User: How can a nanobody grip a site that mixes nonpolar side chains, charged groups and loop backbone? The target is methylated-DNA--[protein]-cysteine S-methyltransferase, a DNA repair protein.

Target: MNVLNEAEMESKLKALGFSNFEINVLLEVYRIPMGETRTYSQIAETIGHRNASRAVGSAVRKNPFAPLIPCHRVVRKDGKIGNYSGEGGREQKRKMLKEEGINVEKLK

Starting nanobody: QLQLVESGGGLVQAGGSMRLSCAASGSISGSMFGWHRQAPGKQRELVAAIKLDGTVYDDSVKGRFTISRDNTKNTVYLQMNSLKVEDTAVYYCARFNLDPGDQHYWGQGTQVTVSS

Here is the predicted structure of the unmutated complex.
């Protein structure tokens, strides 16, 4: 575990004025390993806010550290790929997931 | 419609200095901005970000680079000192979209080449 890197990431997010909720979301995304995905609802459940998947989506969209905070690894439960706030949009997100070994053919 | 135009890039010797500018077509007050860079074969990465008085830096540039802004000129700057060959990249200015929308606003980029 990159505990020092996580503490530094938390400090950077605080310096940019993110809320505690947003920081919790973005740190959970930071922990997603290459080759894995999470849904917005899974992130919400992990941080103790089971019904907050839309608010999680809003926090993920605000990610200023893509791809270091790998928001491209967060997808929708219904099989849609979701948005990517980094350069290149949804097509860049699809490319990144494919390069990490994720089956992206069924994502819209 | 915000437009971002980077300038100030070019060729510089290792150990040298360079200042990048990002001119915005509208007010930058209250917005979060960043400088990103992309070296050949690598993903684009955040170098520095600024919002109000808060600044953050990637560890590889901390102490060498300084992000700043001038709200009266609607311009964000990146002062780069003690440049290294590994700083060679296309540098992009971005405004982070904290309101509705799917993407940040990006400039076209400016090439920085550091020669040994």
């Amino acid at each position: 575990m990159n505990v020092l890197n996580e503490a530094e990431m938390e400090s950077k997010l605080k310096a940019l004025g993110f809320s505690n909720f947003e920081i919790n979301v973005l740190l959970e995304v930071y922990r997603i390993p290459m080759g894995e995905t999470r849904t917005y609802s899974q992130i919400a459940e992990t941080i103790g806010h089971r019904n907050a998947s839309r608010a999680v989506g809003s926090a993920v969209r605000k990610n200023p550290f893509a791809p270091l905070i790998p928001c491209h690894r967060v997808v929708r439960k219904d099989g849609k790929i979701g948005n990517y706030s980094g350069e290149g949009g949804r097509e860049q997100k699809r490319k990144m997931l494919k390069e990490e070994g994720i089956n992206v053919e069924k994502l819209k | 419609q915000l437009q971002l135009v980077e300038s100030g890039g070019g060729l510089v010797q290792a150990g040298g200095s360079m200042r990048l500018s990002c001119a915005a077509s509208g007010s930058i007050s209250g917005s979060m901005f960043g400088w990103h860079r992309q070296a050949p074969g690598k993903q684009r990465e955040l170098v520095a970000a600024i919002k109000l008085d808060g600044t953050v830096y990637d560890d590889s540039v901390k102490g060498r680079f300084t992000i700043s802004r001038d709200n009266t000129k609607n311009t964000v700057y990146l002062q780069m000192n003690s440049l290294k060959v590994e700083d060679t990249a296309v540098y992009y200015c971005a405004r982070f979209n904290l309101d509705p929308g799917d993407q940040h606003y990006w400039g076209q980029g400016t090439q920085v080449t550091v020669s040994s």

Expert: It has to cover nonpolar surface while finding partners for the polar groups it buries. All structures here are computed, and every effect on binding is judged from a model's assessment of the interface, not measured. Numbering is sequential along each chain, not by an antibody scheme, and mutations are always in the binder.

User: What does D102T in CDR3 do?

Expert: The starting design has no reliable placement on the target, so D102's partners are unknown. The mutant ranks about the same and is set aside. Removing this charge leaves the placement unresolved.

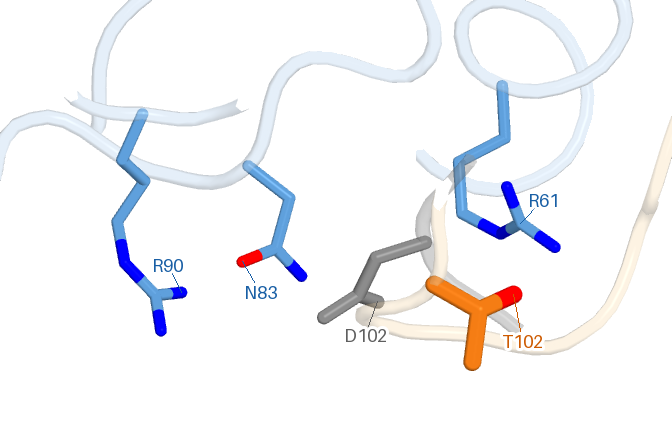
D102T with target R61, N83 and R90; close-ups show the old side chain in gray, the new in orange and target residues in blue. Dashes in these pictures mark polar contacts in a single prediction; the text counts only contacts that most of the models share.

User: And G54V in CDR2?

Expert: G54's contacts are equally uncertain. Predicted binding is essentially unchanged, so glycine stays. A branched side chain here does not settle the pose either.

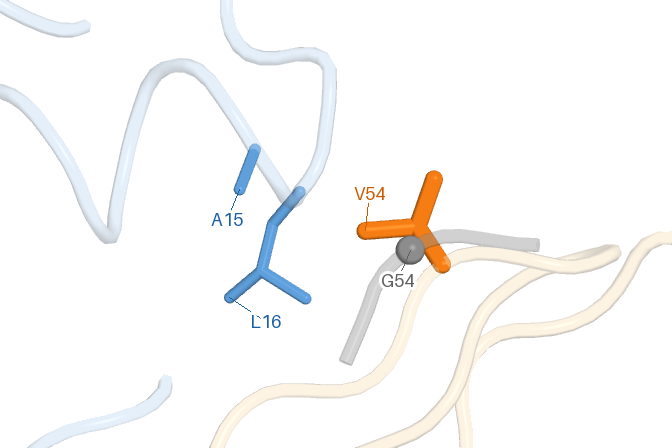
G54V with target A15 and L16.

User: What about F33M in CDR1?

Expert: F33 has no contacts that can be trusted. This design ranks better and becomes the best design so far. M33 makes no consistent target contact, so the benefit may be indirect, perhaps a flexible chain fitting within the nanobody better than a rigid ring.

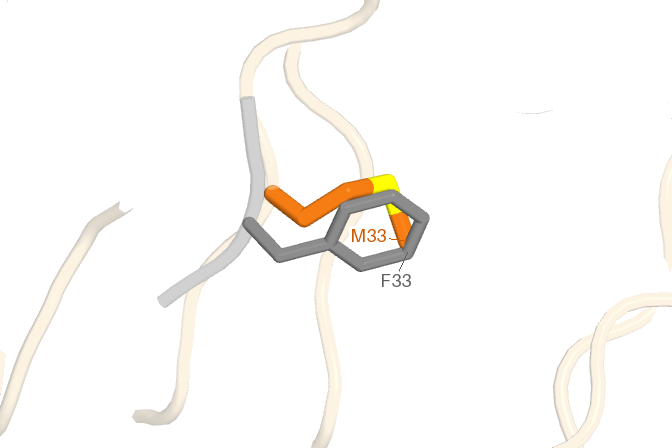
F33M, with no target residue close enough to draw.

User: Keeping M33, what does D102A do?

Expert: D102 has no regular partner on the target. Alanine is predicted to impair binding and is dropped. The pose becomes uncertain again, which the contacts do not explain.

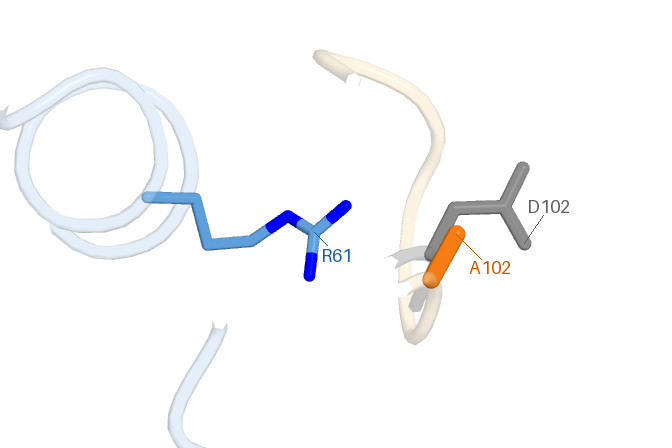
D102A with target R61.

User: How about H104L in CDR3?

Expert: H104 grazes target R61, N63 and S85. Leucine scores below it, so histidine stays. The model no longer places the nanobody reliably, possibly because a hydrocarbon side chain suits these polar neighbours poorly.

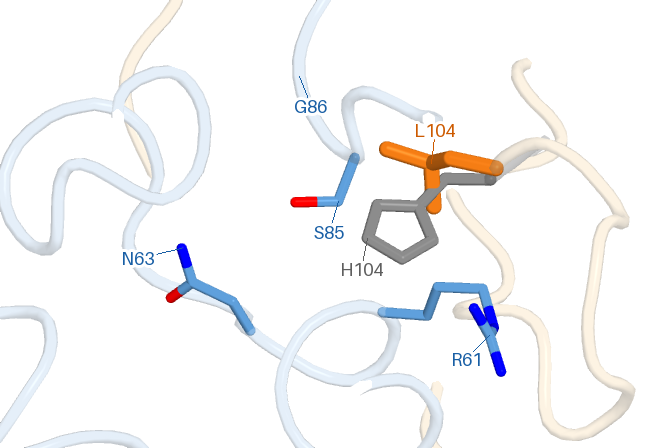
H104L with target R61, N63, S85 and G86.

User: And L98N in the same loop?

Expert: L98 rests against target K62. The mutation is expected to enhance affinity and is carried forward. N98 only brushes K62, but hydrogen bonds to the target backbone appear elsewhere, from binder H36 to P64 and binder H104 to N63. A smaller, polar residue may let the nanobody seat better on that loop.

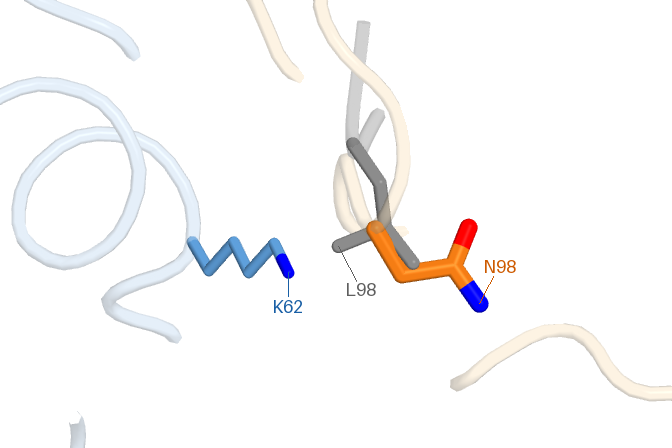
L98N with target K62.

User: What happens with L52E in CDR2?

Expert: L52 has no lasting contact with the target. The design ranks far better and is now the best design so far. E52 finds no steady partner either, while binder N97 gains packing against target K62 and binder H104 loses a backbone-to-backbone hydrogen bond with target S85. Glutamate may suit a solvent-facing position or complement the site's positive charges from afar, but the contacts do not explain so large a gain.

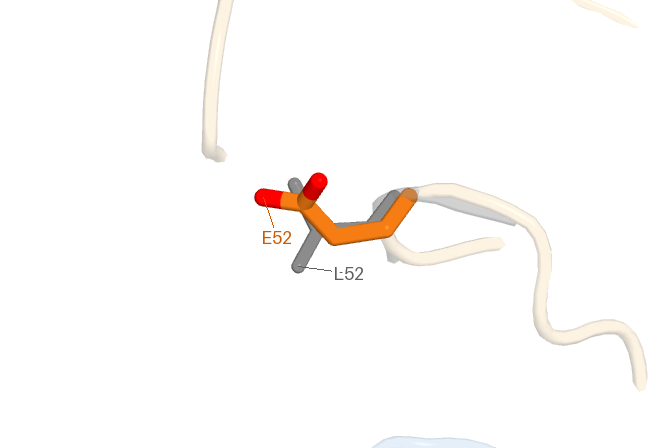
L52E, with no target residue near enough to show.

User: On that background, what does H104I do?

Expert: H104 now lies against target K62 and S85 and hydrogen-bonds to the N63 backbone. Isoleucine is predicted to be very harmful and is not kept. It merely skims N63, and binder N97 loses its hold on target R61 and K62. A branched side chain unable to hydrogen-bond probably unseats this part of CDR3.

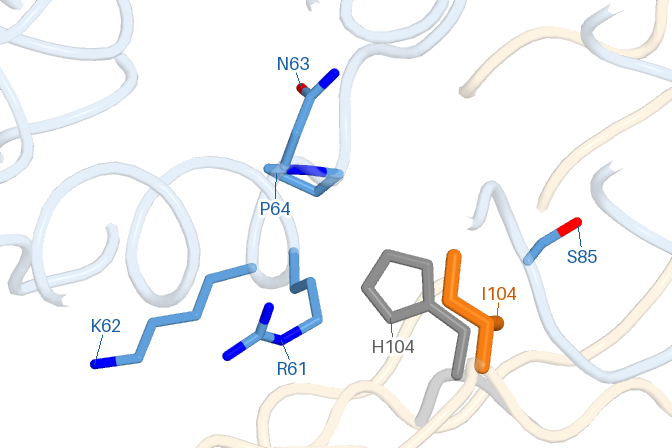
H104I with target R61, K62, N63, P64 and S85.

User: What about M32L in CDR1?

Expert: M32 nestles against target L16, F18 and P64. The swap is predicted to be harmless but brings no gain, so methionine stays. Leucine covers the same residues, suggesting that either nonpolar chain suits this patch. Binder N97 loses its hydrogen bond and packing with target R61 at no evident cost.

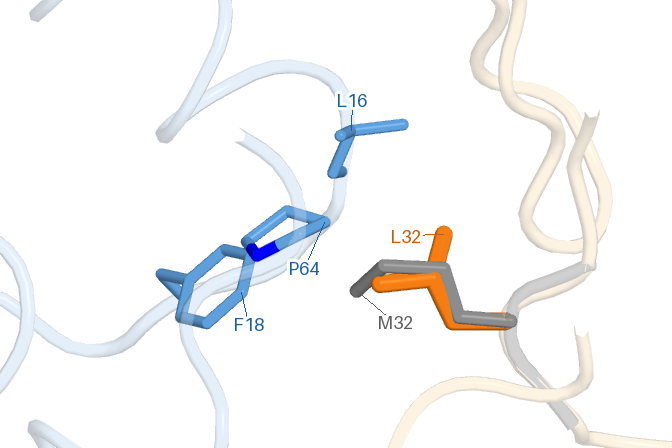
M32L with target L16, F18 and P64.

User: And N98R?

Expert: N98 lightly touches target K62. Arginine is expected to reduce affinity and is discarded. It puts a positive charge beside that lysine, so repulsion is the likely cause. The hydrogen bond from binder N97 to the target R61 backbone also disappears.

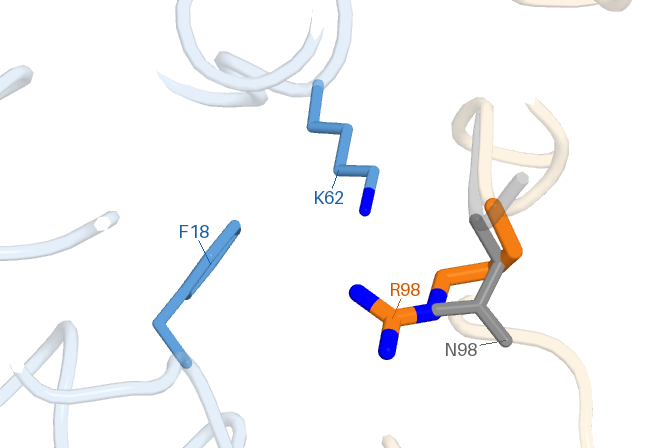
N98R with target F18 and K62.

User: How does A49Y in CDR2 fare?

Expert: A49 sits against target L16. The design ranks far worse, so alanine remains. No dependable pose emerges, plausibly because tyrosine's ring cannot fit where a methyl group did.

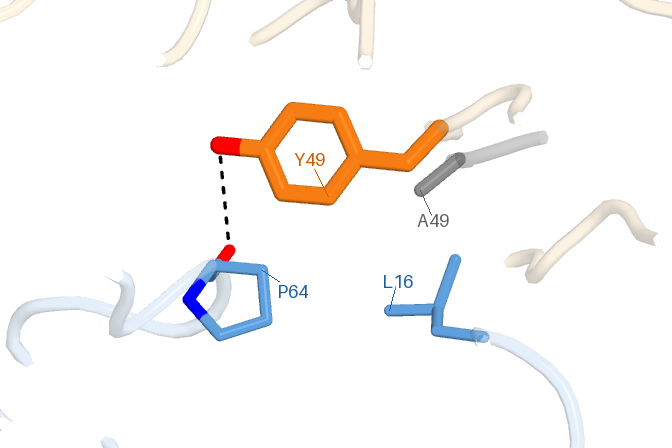
A49Y with target L16 and P64.

User: What does N98Q do?

Expert: N98 has only its glancing contact with target K62. Glutamine scores about level and is not adopted. Its backbone hydrogen-bonds to K62, and either neutral amide seems acceptable beside that charge.

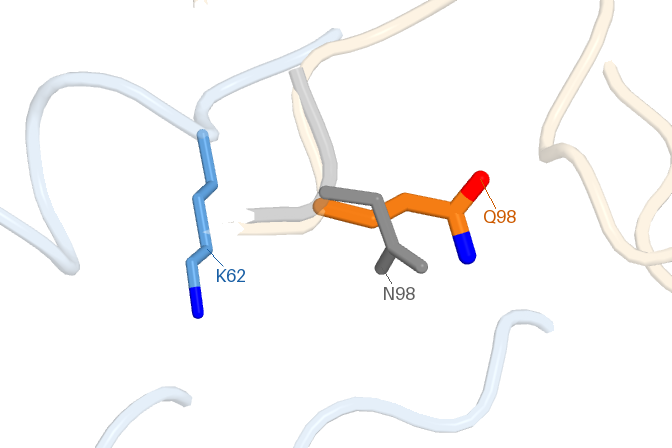
N98Q with target K62.

User: And I50D in CDR2?

Expert: I50 just reaches target L16. The ranking hardly moves, and isoleucine stays. D50 has no persistent target contact, while binder W106 settles against target G86. The original contact probably contributes little.

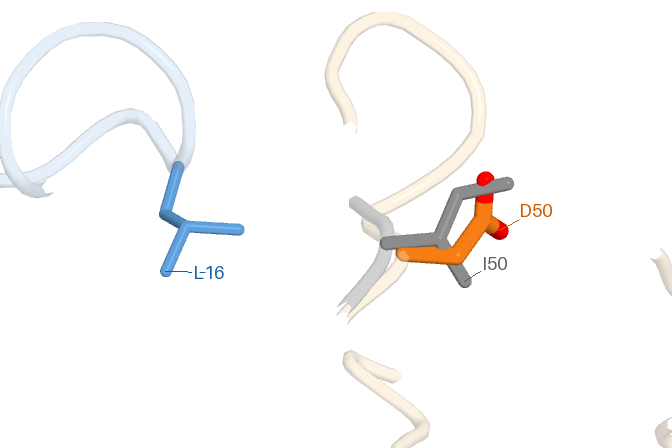
I50D with target L16.

User: What about D99E in CDR3?

Expert: D99 brushes target K62. Expected affinity is about the same, so aspartate is retained. Glutamate keeps both the charge and the faint contact, and its extra reach apparently adds nothing.

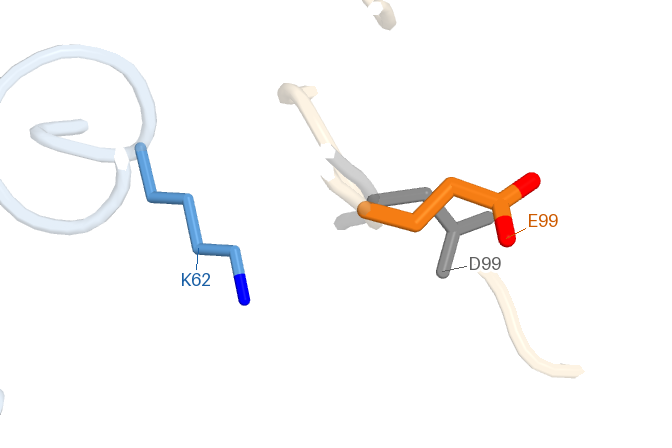
D99E with target K62.

User: How about K51A in CDR2?

Expert: K51 makes slight contact with target L16. The mutation is predicted to be neutral and is left out. Alanine packs against L16, binder D53 meets target G17, and binder G54 forms a backbone-to-backbone hydrogen bond with target A15. The shorter side chain may let CDR2 approach more closely, but added contacts need not improve a prediction.

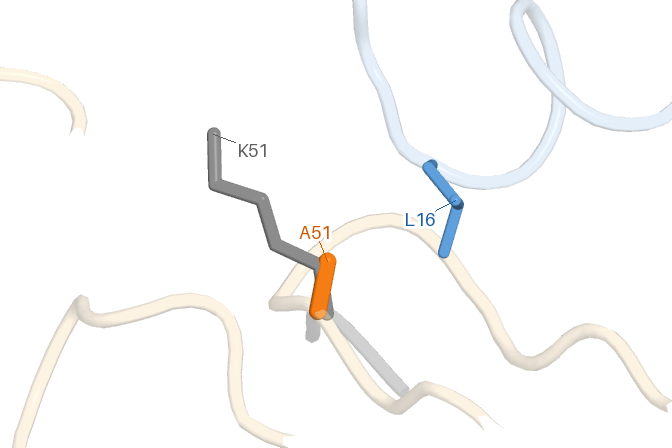
K51A with target L16.

User: And H104N?

Expert: H104 presses on target K62 and S85 and bonds to the N63 backbone. Asparagine scores far below the best design so far and is rejected. It hydrogen-bonds to the target R61 backbone instead, while binder N97 loses its bond and packing there. Binder W106 gains a hydrogen bond to the target S85 backbone and packing on G86, without making up the loss. Taken with leucine and isoleucine, this suggests the position needs both histidine's ring shape and its hydrogen bonding.

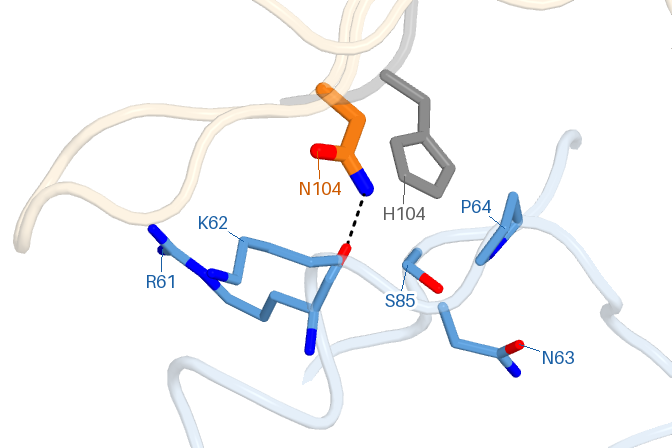
H104N with target R61, K62, N63, P64 and S85.

User: Which design is best overall?

Expert: F33M+L52E+L98N, which ranks far better than the start and has a confidently predicted interface.

Its sequence: QLQLVESGGGLVQAGGSMRLSCAASGSISGSMMGWHRQAPGKQRELVAAIKEDGTVYDDSVKGRFTISRDNTKNTVYLQMNSLKVEDTAVYYCARFNNDPGDQHYWGQGTQVTVSS

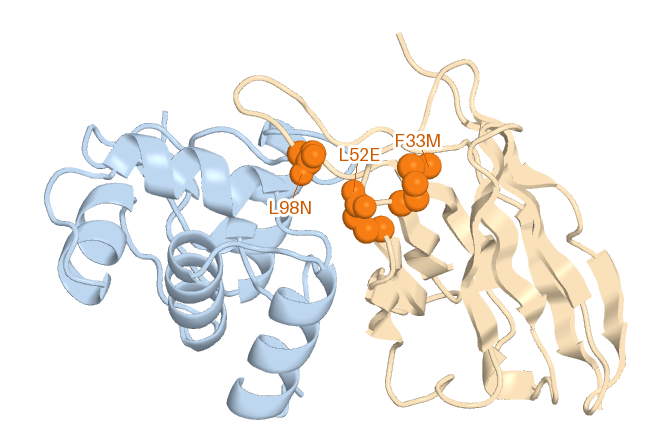
The final complex, with the target pale blue, the binder pale orange and side chains that differ from the start as orange spheres.

User: So what does this target want from a binder?

Expert: The predictions favor nonpolar cover for target L16, F18, P64 and F65, supplied by binder M32, L46, A49, V56 and F96. Methionine or leucine serves at 32, while 49 appears to need a small side chain.

They also favor hydrogen bonds to the target backbone, from binder H36 to P64, N97 to R61 and H104 to N63. Salt bridges join binder R44 to target E87 and binder D59 to target K12, although D59 also lies near the like-charged target E8. Binder Q43 rests on target P67. Among these interface positions, only 32, 49 and 104 are probed by mutation.

Around that core, the predictions prefer methionine at 33, glutamate at 52 and a neutral amide at 98, though these touch the target little if at all. They argue against bulk at 49, positive charge at 98, alanine at 102 and replacing the histidine at 104.